# Editing a minibinder against a Liebevirus RNA binding protein

The starting design is a 94-residue minibinder that rests two helices against the strands and loops of an RNA binding protein from Liebevirus.

Target sequence: MTPAEALADAATTGSTATVIWSPDAPFPVAPRTGTIESLPGVPGGYLVRDLTRGTTFAFDAYDIADVIFE

Starting binder: SSFEELLRLYRQLQEGKITEAKLRAEIEAEQERRVAARKAAGASEEELEENAKENRAELMGLINVMERSVRRTRAKIAEVKKGGGSSKKKKKQQ

On binder helix 1, F3 lies against target L47, T56 and A58, and L7 against target L39. On helix 2, E58 meets target F57, N64 hydrogen-bonds to target D63, and V65 covers a patch around target A58 and F59. Binder R68 and R72 form salt bridges with target D63 and D60, respectively.

All structures and outcomes here are computed, and none is measured. Each trial modifies the baseline, the best design so far. Residues belong to the binder unless marked as the target's.

## Trial 1: A57M/E58D

What follows from lengthening one helix 2 side chain and shortening its neighbor? Predicted binding is essentially unchanged, so the baseline stays. A57 grazes target V29 and F57, and E58 leans on the same ring. The variant cannot be placed reliably, leaving its contacts unknown.

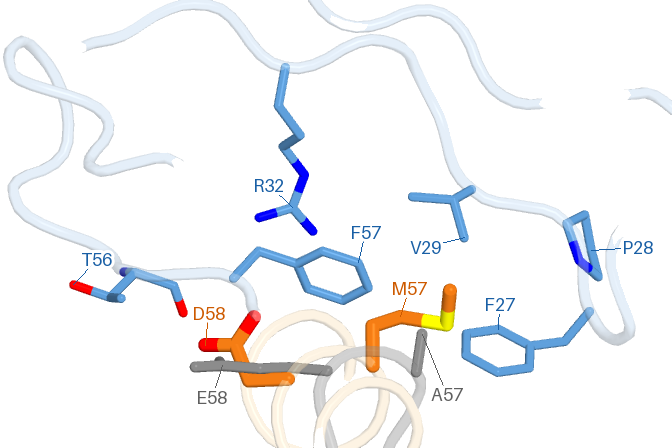
A57M/E58D near target V29 and F57, with old side chains gray, new ones orange and target residues blue. Throughout, dashed lines are the polar contacts of just the one model drawn; the text counts only contacts that most of the models share.

## Trial 2: L7M/R11D

How does helix 1 take a methionine and a charge reversal? The pair is computed to be about neutral and is dropped. L7 contacts target L39, while R11 only brushes target P40 and G41. Where their replacements sit is uncertain.

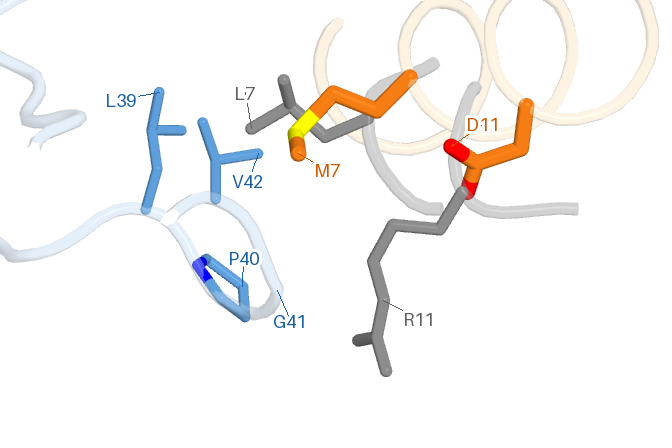
L7M/R11D beside target L39, P40 and G41.

## Trial 3: G61A/K76L

What do alanine and leucine do on helix 2? The modelled interface improves, and both edits enter the baseline. G61 only skims the target, whereas A61 rests on target F27, and E58 gains a hydrogen bond to the target T56 backbone. The added methyl may fill space and steady the helix. Position 76 has no lasting contact either way, though its contribution cannot be excluded.

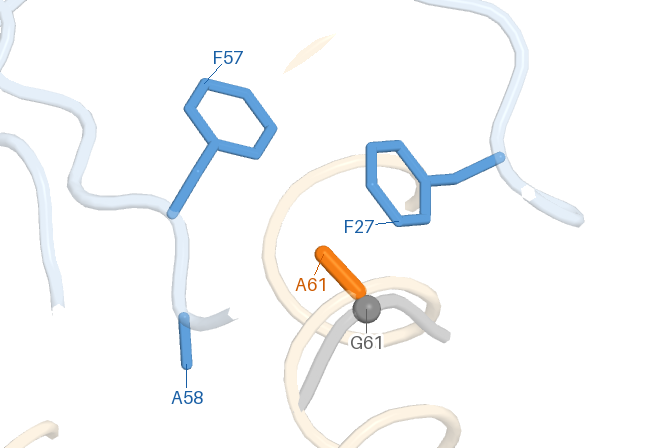
G61A with target F27, F57 and A58.

## Trial 4: E58A/R68F

What if two charged helix 2 residues become nonpolar? Predicted binding is greatly reduced, and no dependable pose emerges. Alanine cannot make E58's hydrogen bond to target T56, nor phenylalanine R68's salt bridges to target D60 and D63. Either loss could be responsible.

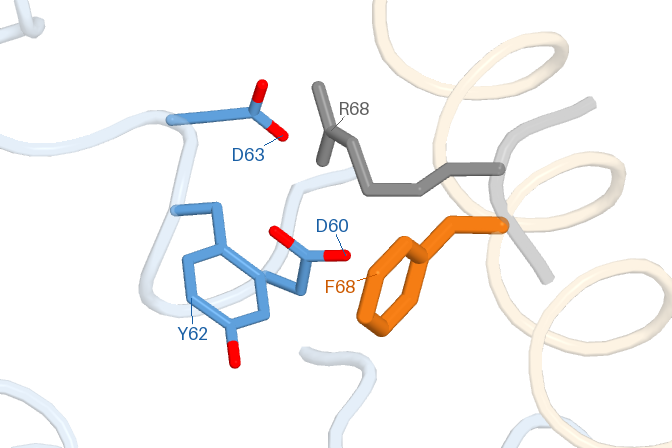
R68F, laid onto the baseline pose, near target D60, Y62 and D63.

## Trial 5: F3E/A57Q/K82R

How does this trio across both helices fare? The modelled interface deteriorates, and the new contacts are unresolved. F3 lies on target L47 and T56, and A57 on target F57, so polar replacements may suit these spots poorly. K82 has no steady partner.

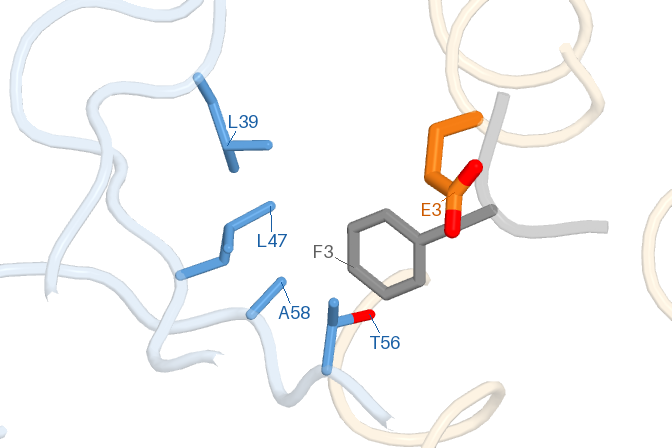
F3E beside target L47 and T56.

## Trial 6: Y10V/A57L

What comes of less bulk on helix 1 and more on helix 2? Predicted binding is improved, and both edits are kept. L57 reaches target F27 as well as F57, plausibly because leucine fits against aromatic rings. V10 gives up Y10's contact with target V42. Elsewhere, R11 gains a hydrogen bond to the target P40 backbone, while N64 loses its bond to target D63.

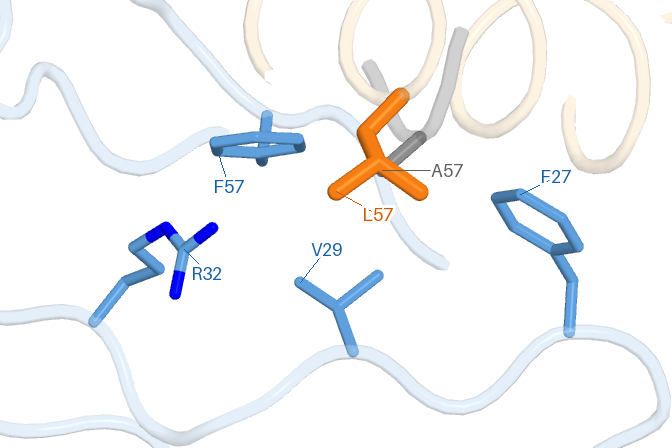
A57L among target F27, V29 and F57.

## Trial 7: Q12I/E20Y/E58D

What happens when two helix 1 edits accompany a shorter acid at 58? The modelled interface improves greatly, and all three carry forward. The binder shifts its pose. Unlike Q12, I12 settles on target G41 and P43, and E15 and T19 join it along that loop as F3 leaves target L47 and T56. D58 trades the hydrogen bond to target T56 for a salt bridge with target R32. Y20 finds no steady partner. Better loop coverage may explain the gain, but no edit is isolated.

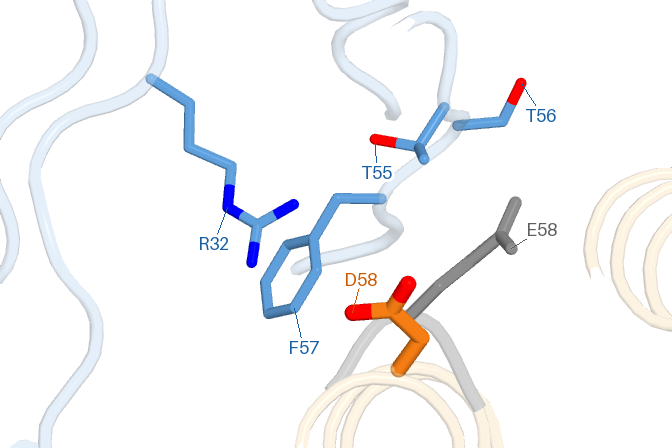
E58D with target R32, T55, T56 and F57.

## Trial 8: I27K/R68M/T73S

Does it matter if helix 1 gains a positive charge and helix 2 loses one? The set is computed to be unfavorable. K27 hydrogen-bonds to target T56 where I27 packed, but M68 forfeits the salt bridges to target D60 and D63, and E26 loses its bridge to target R49. These losses probably outweigh the new bonds. Position 73 grazes target P43 either way.

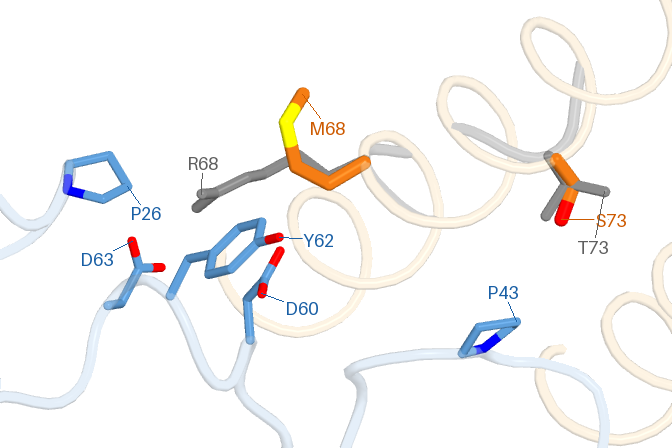
R68M/T73S near target P43, D60 and D63.

## Trial 9: R68K/R72F

Can lysine and phenylalanine stand in for two helix 2 arginines? Predicted binding is sharply reduced, with no trustworthy pose. Lysine keeps the charge facing target D60 and D63 but has less reach. Phenylalanine can reproduce neither R72's salt bridge to target D60 nor its hydrogen bond to the target P43 backbone, a likely cost.

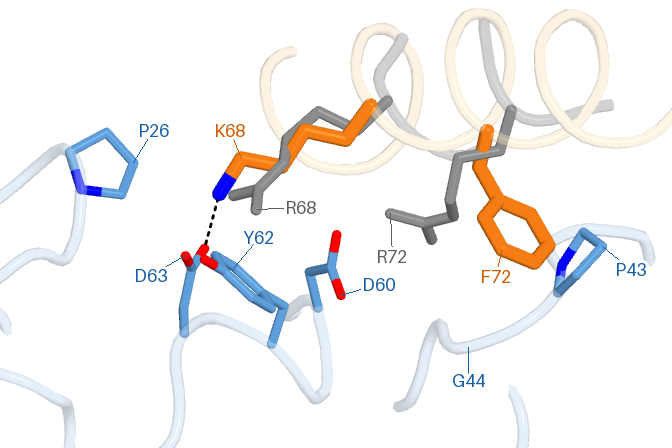
R68K/R72F beside target P43, D60 and D63.

## Trial 10: M66V/K91L

What about valine in helix 2 and leucine in the tail? The modelled interface deteriorates markedly, and the placement is uncertain. M66 touches target V42, while K91 has no regular contact. Valine is shorter and less suited to helices, but the contacts alone do not explain so large an effect.

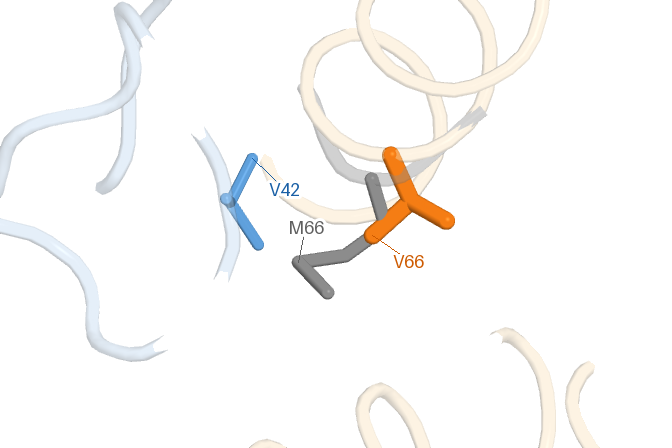
M66V next to target V42.

## Trial 11: D58E/M60K

What does restoring glutamate do alongside a new lysine? The pair is computed to be favorable and joins the baseline. E58 lies along target T55, T56 and F57 and regains its backbone hydrogen bond, while E54 takes over the salt bridge to target R32. K60 contacts target F27 as methionine did. Glutamate's extra reach may help in this pose, though the lysine could contribute too.

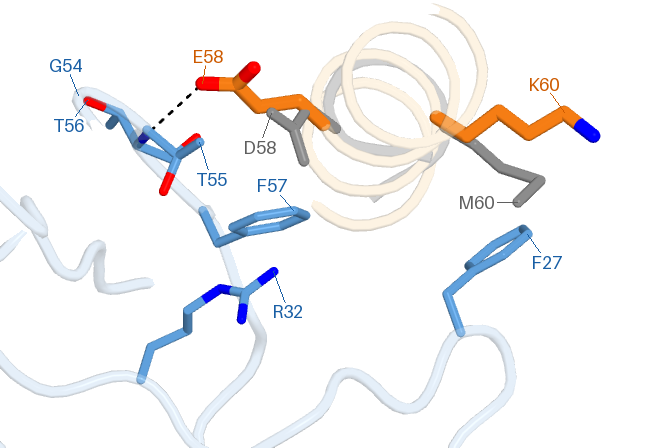
D58E/M60K with target F27, R32, T56 and F57.

## Trial 12: V65N/R68H

How do asparagine and histidine fare on helix 2? Predicted binding is strongly reduced, and the pose is unresolved. Asparagine would bring a polar group to V65's seat on target A58 and F59. Histidine, short and mostly neutral, probably cannot sustain R68's salt bridge to target D63.

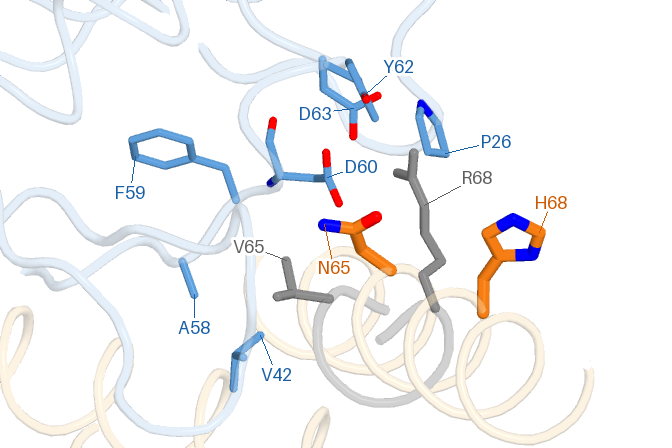
V65N/R68H, overlaid on the baseline pose, near target A58, F59 and D63.

## Trial 13: E58Y/K60F/R68V

Can two aromatic rings and a valine replace three charges? The combination is computed to be highly unfavorable and yields no reliable placement. Phenylalanine might suit target F27, K60's partner, but the other edits endanger E58's hydrogen bond to target T56 and remove the charge facing target D63.

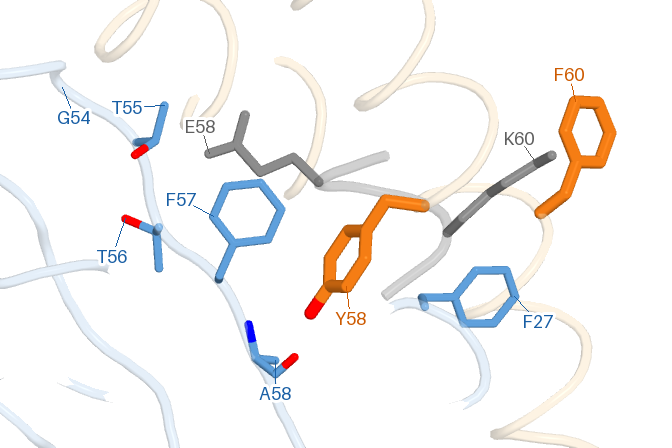
E58Y/K60F, laid onto the baseline pose, near target F27, T56 and F57.

## Trial 14: L57I/E58D/N64D

What do three modest changes on helix 2 add up to? The modelled interface deteriorates severely, leaving the new contacts unknown. Isoleucine may fit target F27, V29 and F57 less well than L57, and D64 puts a charge where N64 meets target F27. E58D also appears in neutral and favorable sets, so it cannot simply take the blame.

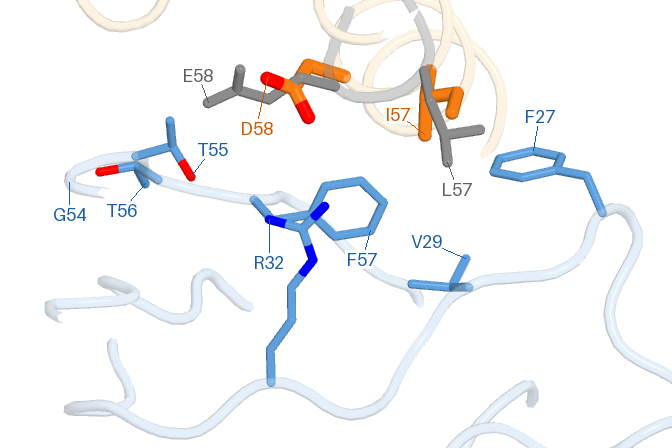
L57I/E58D among target F27, V29, T56 and F57.

## Trial 15: E15K/A61L/V65R

What results from a charge reversal and two larger side chains? Predicted binding is much reduced, with no clear pose. A61 sits close to target F57 and A58, and V65 against target A58 and F59, so crowding is plausible. E15's contacts with target P40 and G41 may also suffer.

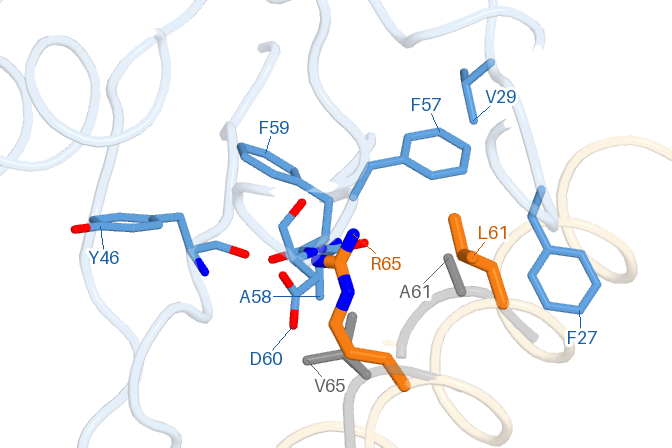
A61L/V65R, overlaid on the baseline pose, beside target F57, A58 and F59.

## Trial 16: I27E/R72K

How do glutamate on helix 1 and lysine on helix 2 compare with the baseline? The modelled interface deteriorates. E27 hydrogen-bonds to target T56 in place of I27's packing, while E58 loses its bond to that residue's backbone. K72 keeps the salt bridge to target D60 but lacks the hydrogen bond to target P43, suggesting that arginine supplies more than charge.

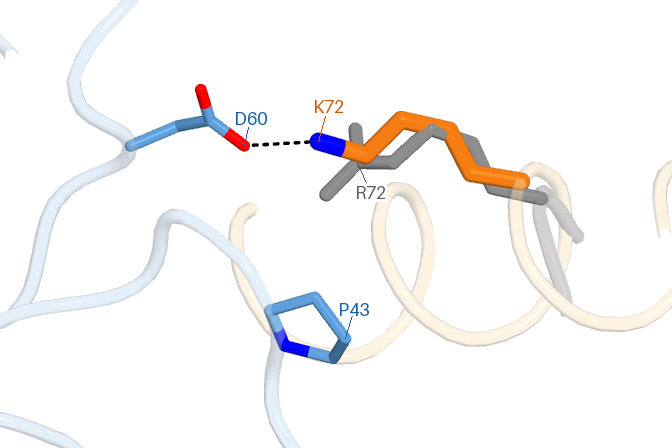
R72K with target P43 and D60.

## Trial 17: K53E/K60R

What changes when two helix 2 lysines are replaced? Predicted binding is about unchanged, and the baseline stands. R60 rests on target F27 like K60, and position 53 stays without a steady contact. A new salt bridge from E54 to target R53 brings no evident benefit.

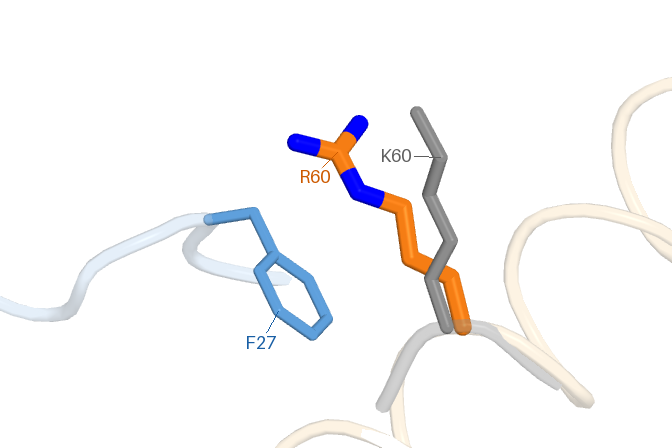
K60R beside target F27.

## What the target wants from a binder

The best design comes from trial 11 and carries Y10V/Q12I/E20Y/A57L/M60K/G61A/K76L. Its interface is modelled with confidence, and predicted binding is greatly improved over the start.

Final binder: SSFEELLRLVRILQEGKITYAKLRAEIEAEQERRVAARKAAGASEEELEENAKENRLELKALINVMERSVRRTRALIAEVKKGGGSSKKKKKQQ

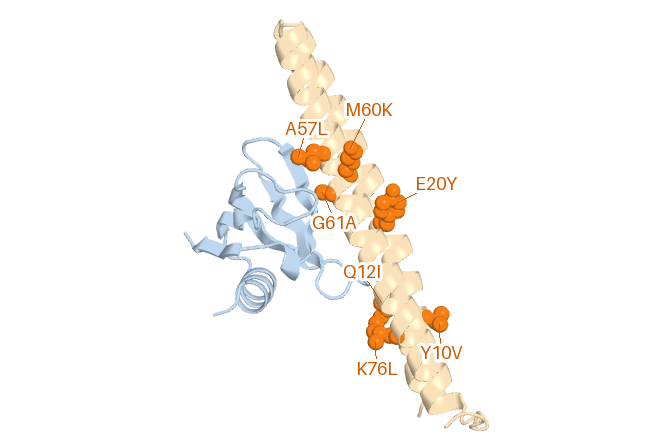
The final complex, with the target pale blue, the binder pale orange and side chains that differ from the start as orange spheres.

Because edits come in groups, preferences at single positions are inferences. The predictions favor arginines at 68 and 72, facing target D63 and D60; every set replacing either is unfavorable. They favor leucine at 57 against target F27, V29 and F57, compact nonpolar residues at 61 and 65, and methionine at 66. Position 60 accepts several long side chains against target F27. In the final pose, glutamate at 58 reaches the target T56 backbone, while E54 and E26 pair with target R32 and R49. On helix 1, I12, E15 and T19 cover the target loop from L39 to P43, and nonpolar I27 rests on target T56.

The predictions disfavor sets that put bulk at 61 or polar groups at 27 and 65, and most consistently those that disturb the two arginines.